The surface this binder covers is a largely nonpolar patch on a bacterial microcompartment domain-containing protein from Eubacteriales. It spans the start and side of a helix, the neighbouring strands and a loop.

Target sequence: MALGFLECAGYGTALYAMDHACKAADIRIVGIDTINSKDSSAIIPLTVQVKFEGSVDDVRIGCIAARDAALMFNDPKDVLAELIEGPYGGTNLLSLITKVP

Starting minibinder, 92 residues: SKEELLRRLQSENERIATEALLGQFRDDKALADRAIRLLREVGEEYPDRIDQDDIDDLIDIIEDARDGEGDISPAVTASLALDEAIAIVARN

Predicted structure:
Amino acid sequence: MALGFLECAGYGTALYAMDHACKAADIRIVGIDTINSKDSSAIIPLTVQVKFEGSVDDVRIGCIAARDAALMFNDPKDVLAELIEGPYGGTNLLSLITKVP
Amino acid sequence: SKEELLRRLQSENERIATEALLGQFRDDKALADRAIRLLREVGEEYPDRIDQDDIDDLIDIIEDARDGEGDISPAVTASLALDEAIAIVARN
């Protein structure tokens, strides 16, 4: 069991990316967060983060697919997709899953 | 106000995105219909912030995805359309 995430700019881009990731790999989406929504000069969120889980291989495939899809709408500086590995595995992953906005 | 409208659009986009993702894109057509309903309301309530022509274009795009043959989920298209509506309002 592994946890991964996609960070990108905008909800539409995030959905497009995760639609592709879910088609490419057997992953389960576990949460959405908005990062930097406190910027008073912009009501549009700077970063949307989607968390997902699956096997290590599925999460890796999901990250590649999500990143490639998000780049259709975002500059590379705004897109990050990575697998999360904790020092004690599943315990750290469960901690990350329970983090909500 | 402009800020109130932007919050309303963004809040609904967040809800649509969350429901689409947690349902792994099942029942996407209902989510698309919610976006269409919001766009119609916004067009009536805020004609100074977004033209009816832009509203109609965005609704047409969502309806084509809902009724059409495309590879892209109607909920994805709806969310992209709401992002565009937000951009139009923000720059006006």
């Amino acid at each position: 069991m592994a946890l991964g995430f996609l960070e990108c700019a905008g909800y539409g881009t995030a959905l497009y990316a995760m639609d592709h990731a879910c088609k490419a790999a057997d992953i389960r989406i576990v949460g959405i967060d908005t990062i930097n929504s406190k910027d008073s000069s912009a009501i549009i969120p700077l970063t949307v983060q989607v968390k997902f889980e699956g096997s290590v291989d599925d999460v890796r495939i999901g990250c590649i697919a999500a990143r490639d899809a998000a780049l259709m709408f975002n500059d590379p500086k705004d897109v990050l997709a990575e697998l999360i590995e904790g020092p004690y595995g599943g315990t750290n992953l469960l901690s990350l899953i329970t983090k909500v906005p | 106000s402009k800020e109130e409208l932007l919050r309303r659009l963004q809040s609904e986009n967040e809800r649509i995105a969350t429901e689409a993702l947690l349902g792994q894109f099942r029942d996407d057509k209902a989510l698309a219909d919610r976006a269409i309903r919001l766009l119609r309301e916004v067009g009536e309530e805020y004609p100074d912030r977004i033209d009816q022509d832009d509203i109609d274009d965005l609704i047409d795009i969502i309806e084509d995805a809902r009724d059409g043959e495309g590879d892209i989920s109607p909920a994805v298209t709806a969310s992209l359309a709401l992002d565009e509506a937000i951009a139009i309002v923000a720059r006006n």

All structures and outcomes here are computed rather than measured. Substitutions always refer to the binder, and each mutant is made from, and compared with, the best design so far.

Binder D83, in helix 4, hydrogen-bonds to the backbone of target G12. How does D83->N change binding?

Prediction: It erodes binding. Asparagine loses the hydrogen bond and only grazes target Y11 and G12. These residues begin a helix, where exposed backbone NH groups probably favor a negative carboxylate over a neutral amide. D83 stays.

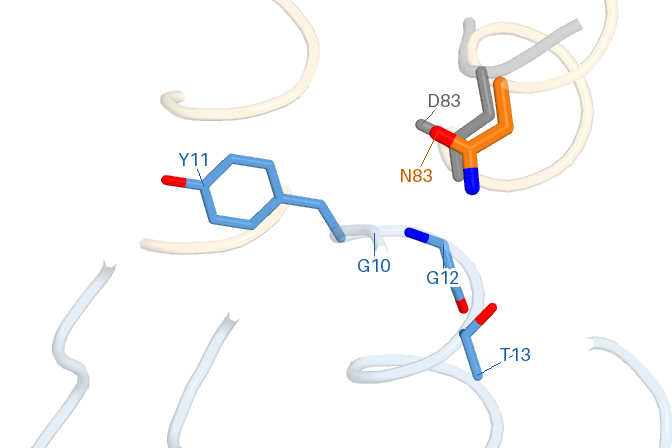
D83->N, with the old side chain in gray, the new one in orange and target G10, Y11, G12 and T13 in blue. In every panel, a dashed line is a polar contact in that particular model; a bond that most other predictions lack is treated as absent in the text.

Binder E3 in helix 1 and loop residues Q24 and S73 lightly touch target I43, R28 and D19, respectively. Is E3->R/Q24->Y/S73->A likely to harm binding?

Prediction: No, it is likely neutral. Binder Y24 hydrogen-bonds to the backbone of target I29, R3 remains marginal, and A73 has no lasting contact. The added bond brings no net benefit in this combination, which is set aside.

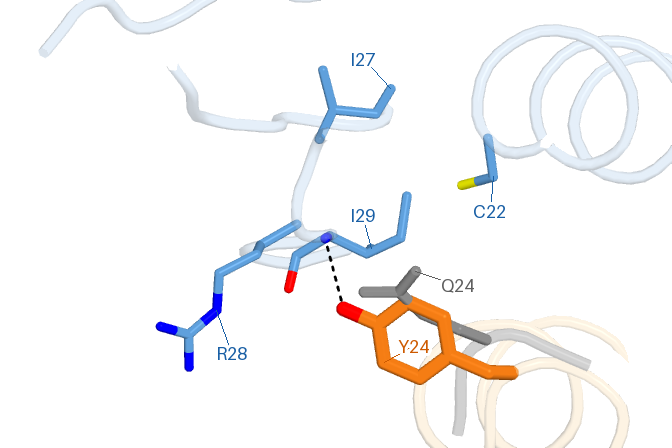
Q24->Y beside target C22, I27, R28 and I29.

Binder L22, in helix 1, makes no consistent contact with the target. Does L22->M gain or lose affinity?

Prediction: Neither; affinity is about the same. Methionine brushes target I29, whose backbone also gains a hydrogen bond from binder Q24. The new contact seems too light to matter, and leucine stays.

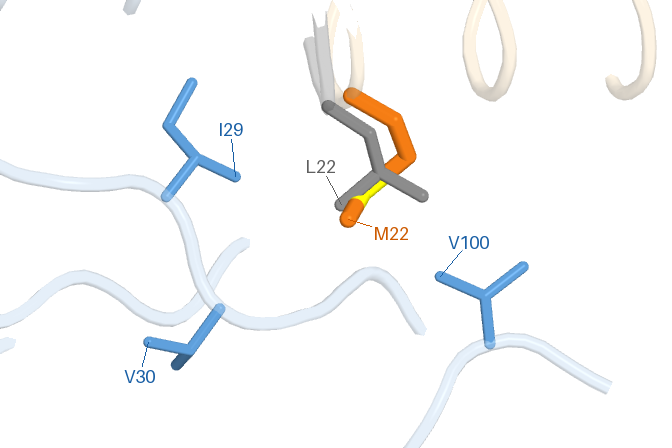
L22->M with target I29, V30 and V100.

Binder E3, near the start of helix 1, just reaches target I43. Is E3->Q likely to make the binder stickier?

Prediction: No, binding is likely unchanged. Glutamine finds no stable partner, and binder Q10 leaves target Y11. Position 3 appears peripheral, and the substitution is dropped.

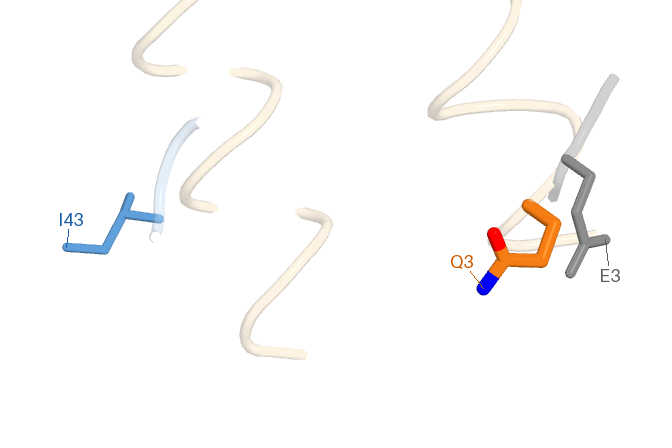
E3->Q near target I43.

Binder A20, in helix 1, rests against target L15. What does A20->F do to binding?

Prediction: It boosts binding. Phenylalanine also meets target L15, and its ring probably buries more of that nonpolar side chain than a methyl group can. Other contacts rearrange: binder F25 reaches target C22 and binder D83 reaches target G10, while binder Q10, L21 and V76 lose some packing. F20 is carried forward.

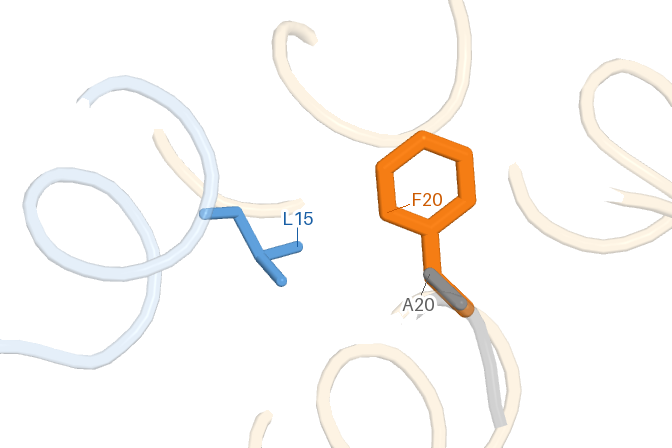
A20->F beside target L15.

Binder L22 now skims target I29 and G31 from helix 1. Is L22->F likely to be harmful?

Prediction: No, it is likely beneficial. The ring lies against target strand residues I29, V30 and G31. Glycine leaves the backbone exposed, and a flat ring plausibly covers it better than leucine or methionine does. Among other shifts, binder D83 gains a hydrogen bond to the backbone of target Y11, and binder F20 replaces F25 against target D19. F22 joins the best design so far.

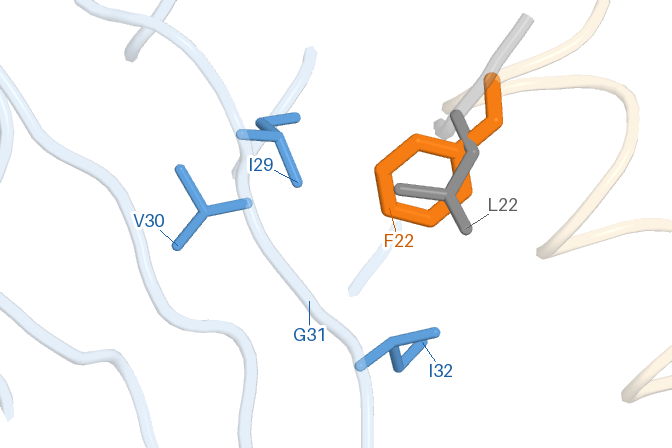
L22->F with target I29, V30, G31 and I32.

Binder L6 in helix 1 contacts target I43, binder I61 in helix 3 has no regular target partner, and binder V76 in helix 4 contacts target L15 and Y16. Does L6->R/I61->R/V76->I gain or lose affinity?

Prediction: It gains affinity. Binder R6 meets target P45, R61 stays off the interface, and I76 extends its contacts to target D19. Binder E14 also forms a hydrogen bond to target Y11. The larger isoleucine may fit the target helix more snugly, but no substitution is tested alone. All three are kept.

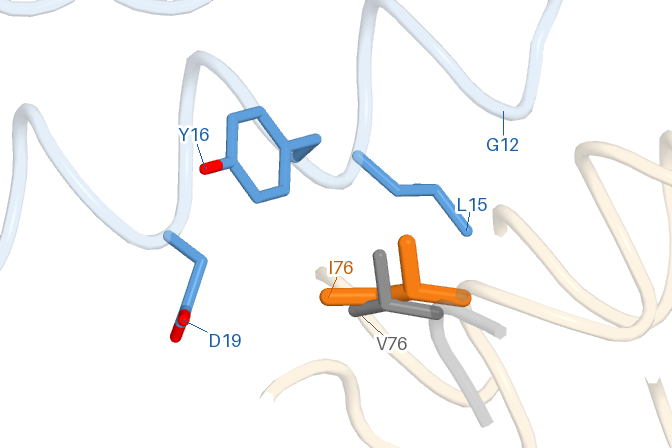
V76->I with target G12, L15, Y16 and D19.

Binder L80, in helix 4, sits against target G12 and F73. Is L80->M likely to make the binder stickier?

Prediction: No, binding is likely about the same. Methionine keeps those contacts and adds target Y16. Either nonpolar side chain seems to fill the space adequately, and leucine remains.

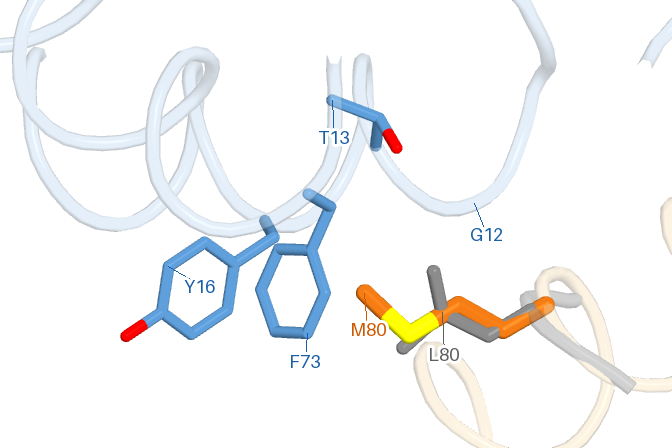
L80->M among target G12, T13, Y16 and F73.

Binder R6 in helix 1 leans on target P45, while binder D33 and D64, in helices 2 and 3, lack lasting target contacts. How does R6->L/D33->N/D64->A change binding?

Prediction: It leaves binding much as it is. Leucine only grazes target I43, and the bond from binder E14 to target Y11 disappears. This suggests that neither that bond nor R6 is essential, although the accompanying substitutions blur the comparison. The mutant is not kept.

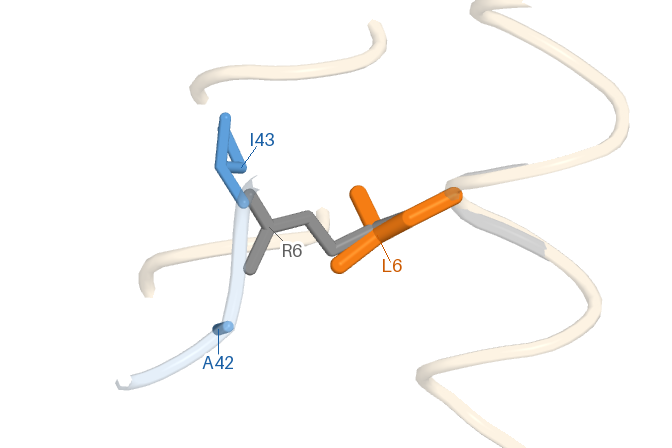
R6->L near target A42 and I43, with the old binder laid onto the new pose.

Binder F22 in helix 1 covers target I29 through I32. In helix 4, binder I76 meets target L15, Y16 and D19, and binder A87 meets target I43 and I44. Is F22->R/I76->V/A87->V likely to harm binding?

Prediction: Yes, it is likely harmful. The binder shifts position: R22 loses hold of the strand, V76 misses target D19, and V87 only brushes target I44. Lost nonpolar packing is a plausible cause, though the blame cannot be divided. None is retained.

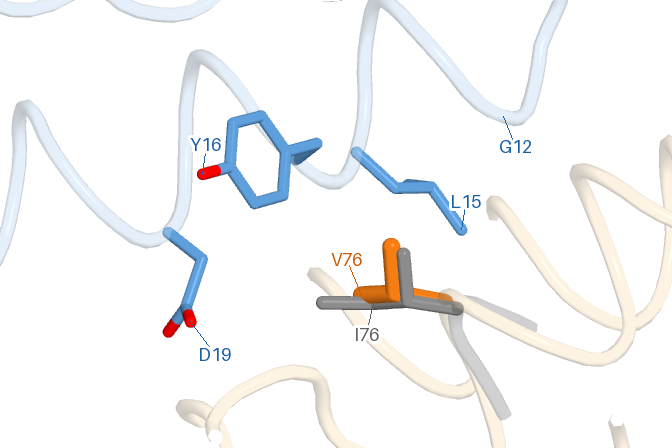
I76->V with target G12, L15, Y16 and D19.

Binder N13 in helix 1 touches target Y11. In helix 4, binder I76 lies along target L15, Y16 and D19, and binder D83 hydrogen-bonds to the backbone of target Y11 and G12. Does N13->H/I76->P/D83->G gain or lose affinity?

Prediction: It loses a great deal of affinity. The binder moves, with H13 still on target Y11 and P76 on target L15 and Y16, but G83 out of steady contact. Glycine removes the carboxylate, and both glycine and proline can destabilize a helix, so several effects may combine. The mutant is discarded.

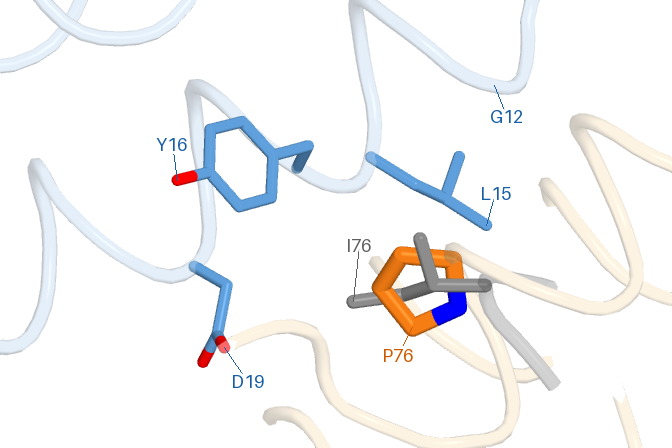
I76->P with target G12, L15, Y16 and D19.

Binder D83 nestles against target G10 and Y11 while making its hydrogen bonds to the target backbone. Is D83->P likely to make the binder stickier?

Prediction: No, it is likely far less sticky. Proline keeps no stable contact, and the binder settles differently. Its side chain cannot accept hydrogen bonds and probably distorts helix 4 as well. Aspartate stays.

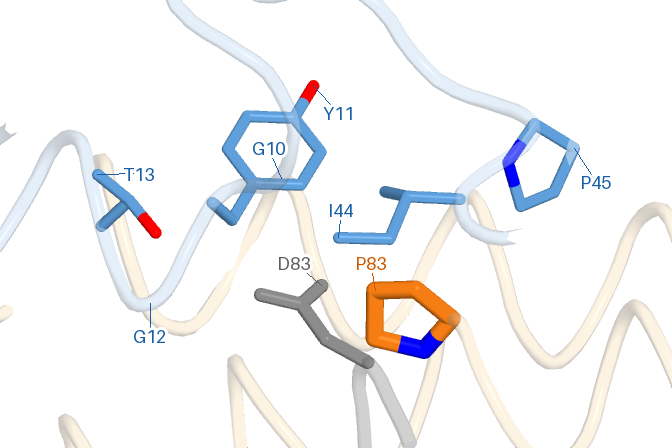
D83->P with target G10 through T13, I44 and P45.

Binder I16, in helix 1, makes only glancing contact with target L15. What does I16->R do to binding?

Prediction: It erodes binding. Arginine has no consistent target partner, and binder E14 and S79 lose their hydrogen bonds to target Y11 and G12, respectively. The contacts of position 16 itself do not explain the loss, so the effect may be indirect. Isoleucine is retained.

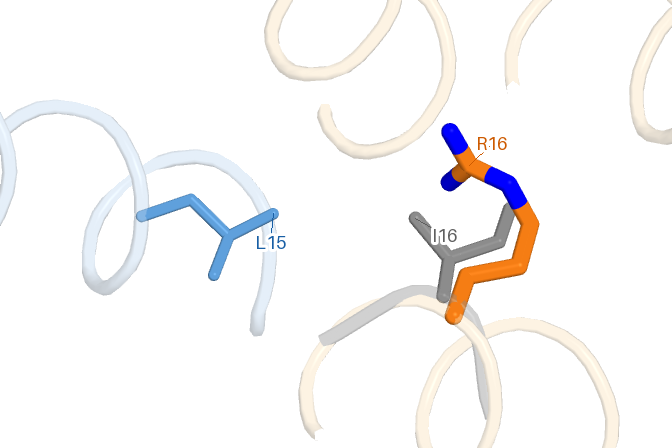
I16->R near target L15.

In helix 1, binder N13 touches target Y11, and binder L21 sits among target L15, I29 and I32. Binder L80 in helix 4 meets target G12 and F73. Is N13->F/L21->Y/L80->Q likely to be harmful?

Prediction: Yes, it is likely very harmful. Binder F13 stays on target Y11. Binder Y21 hydrogen-bonds to the backbone of target L15 and trades target I32 for M18, while binder Q80 loses target F73. Placing polar groups in nonpolar surroundings may cost more than the new bond returns, but the individual effects are unresolved. All three are dropped.

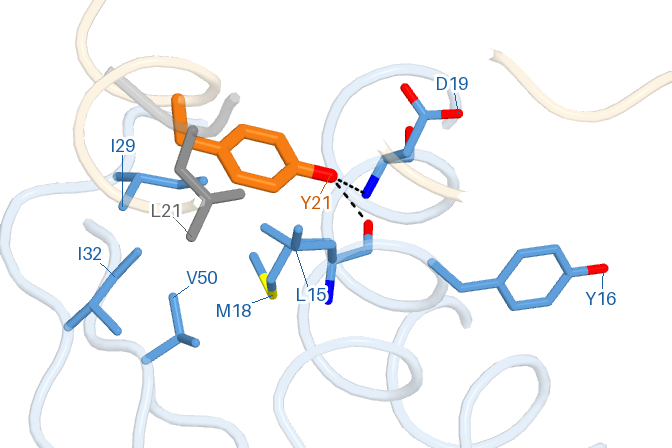
L21->Y among target L15, Y16, M18, D19, I29, I32 and V50.

Binder A17 in helix 1 fits against target Y11 and L15. In helix 4, binder D83 bonds to target Y11 and G12, and binder A87 touches target I43 and I44. Does A17->P/D83->N/A87->V gain or lose affinity?

Prediction: It loses affinity sharply. The binder cannot be placed reliably, so there are no new contacts to interpret. D83->N is already unfavorable alone in the starting design, and a proline within helix 1 may add to the damage. The mutant is set aside.

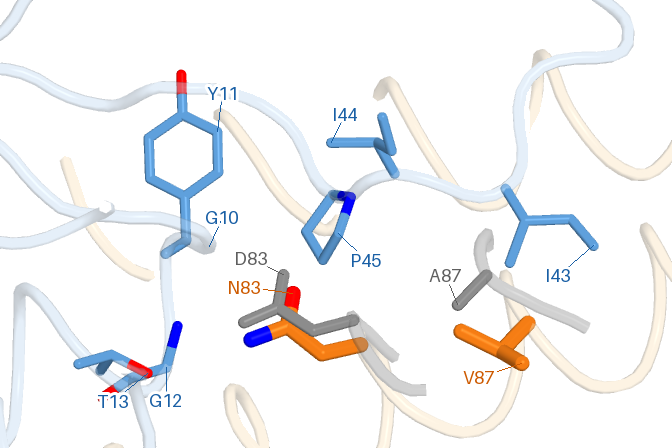
D83->N/A87->V with target G10 through T13 and I43 through P45.

Binder N13 and L21 in helix 1 contact target Y11 and the L15, I29 and I32 cluster, respectively, while binder A87 in helix 4 meets target I43 and I44. Is N13->S/L21->F/A87->Y likely to make the binder stickier?

Prediction: No, it is likely much less sticky. Binder S13 still touches target Y11, F21 adds target M18, and Y87 keeps only target I43. Target Y11 loses its hydrogen bond from binder E14 and its packing with binder D83. The rings may crowd sites suited to smaller residues, though no single cause is isolated. None is kept.

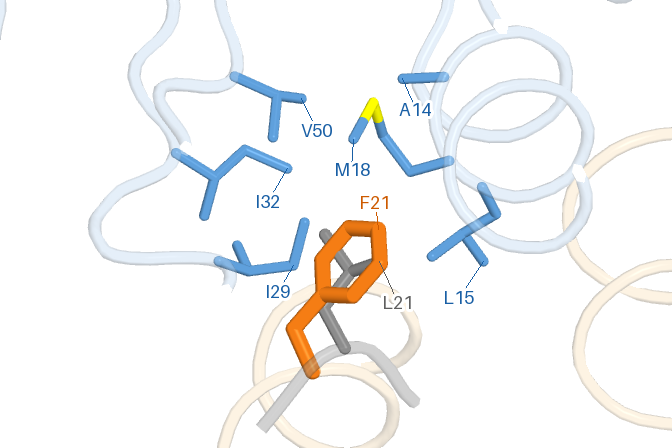
L21->F among target A14, L15, M18, I29, I32 and V50.

The best design overall carries L6->R/A20->F/L22->F/I61->R/V76->I. It is predicted to bind far better than the start, and its interface is modelled with confidence.

Final sequence: SKEELRRRLQSENERIATEFLFGQFRDDKALADRAIRLLREVGEEYPDRIDQDDIDDLIDRIEDARDGEGDISPAITASLALDEAIAIVARN

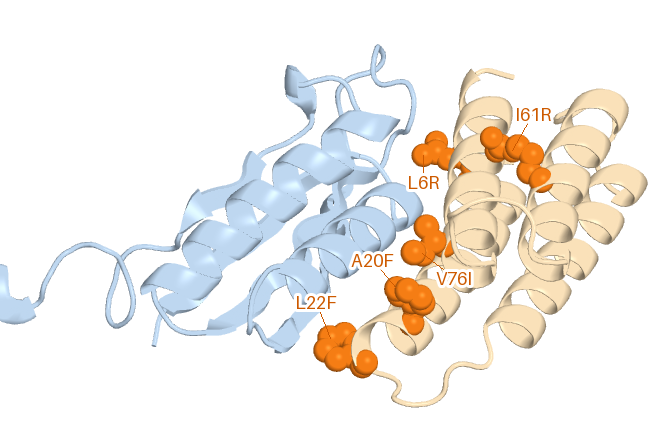
The final complex, with the target in pale blue, the binder in pale orange and side chains that differ from the start as orange spheres.

The predictions favor a charged anchor alongside broad nonpolar packing. The anchor is binder D83, which hydrogen-bonds to the backbone of target Y11 and G12, with binder S79 bonding nearby. Phenylalanines at binder positions 20 and 22 each help, covering target L15 and the target strand from I29 to I32, respectively. Binder L21, I76 and L80 supply aliphatic packing, with methionine tolerated at 80 and the case for I76 resting on combined substitutions. Small alanines at binder positions 17 and 87 fit against the target's helix and loop, while position 3 tolerates change.

The predictions argue against replacing binder D83, even with asparagine, and against arginine at binder position 16. With less certainty, because these changes come in groups, they also disfavor prolines at 17 or 76, aromatic rings at 21, arginine at 22, glutamine at 80 and larger side chains at 87.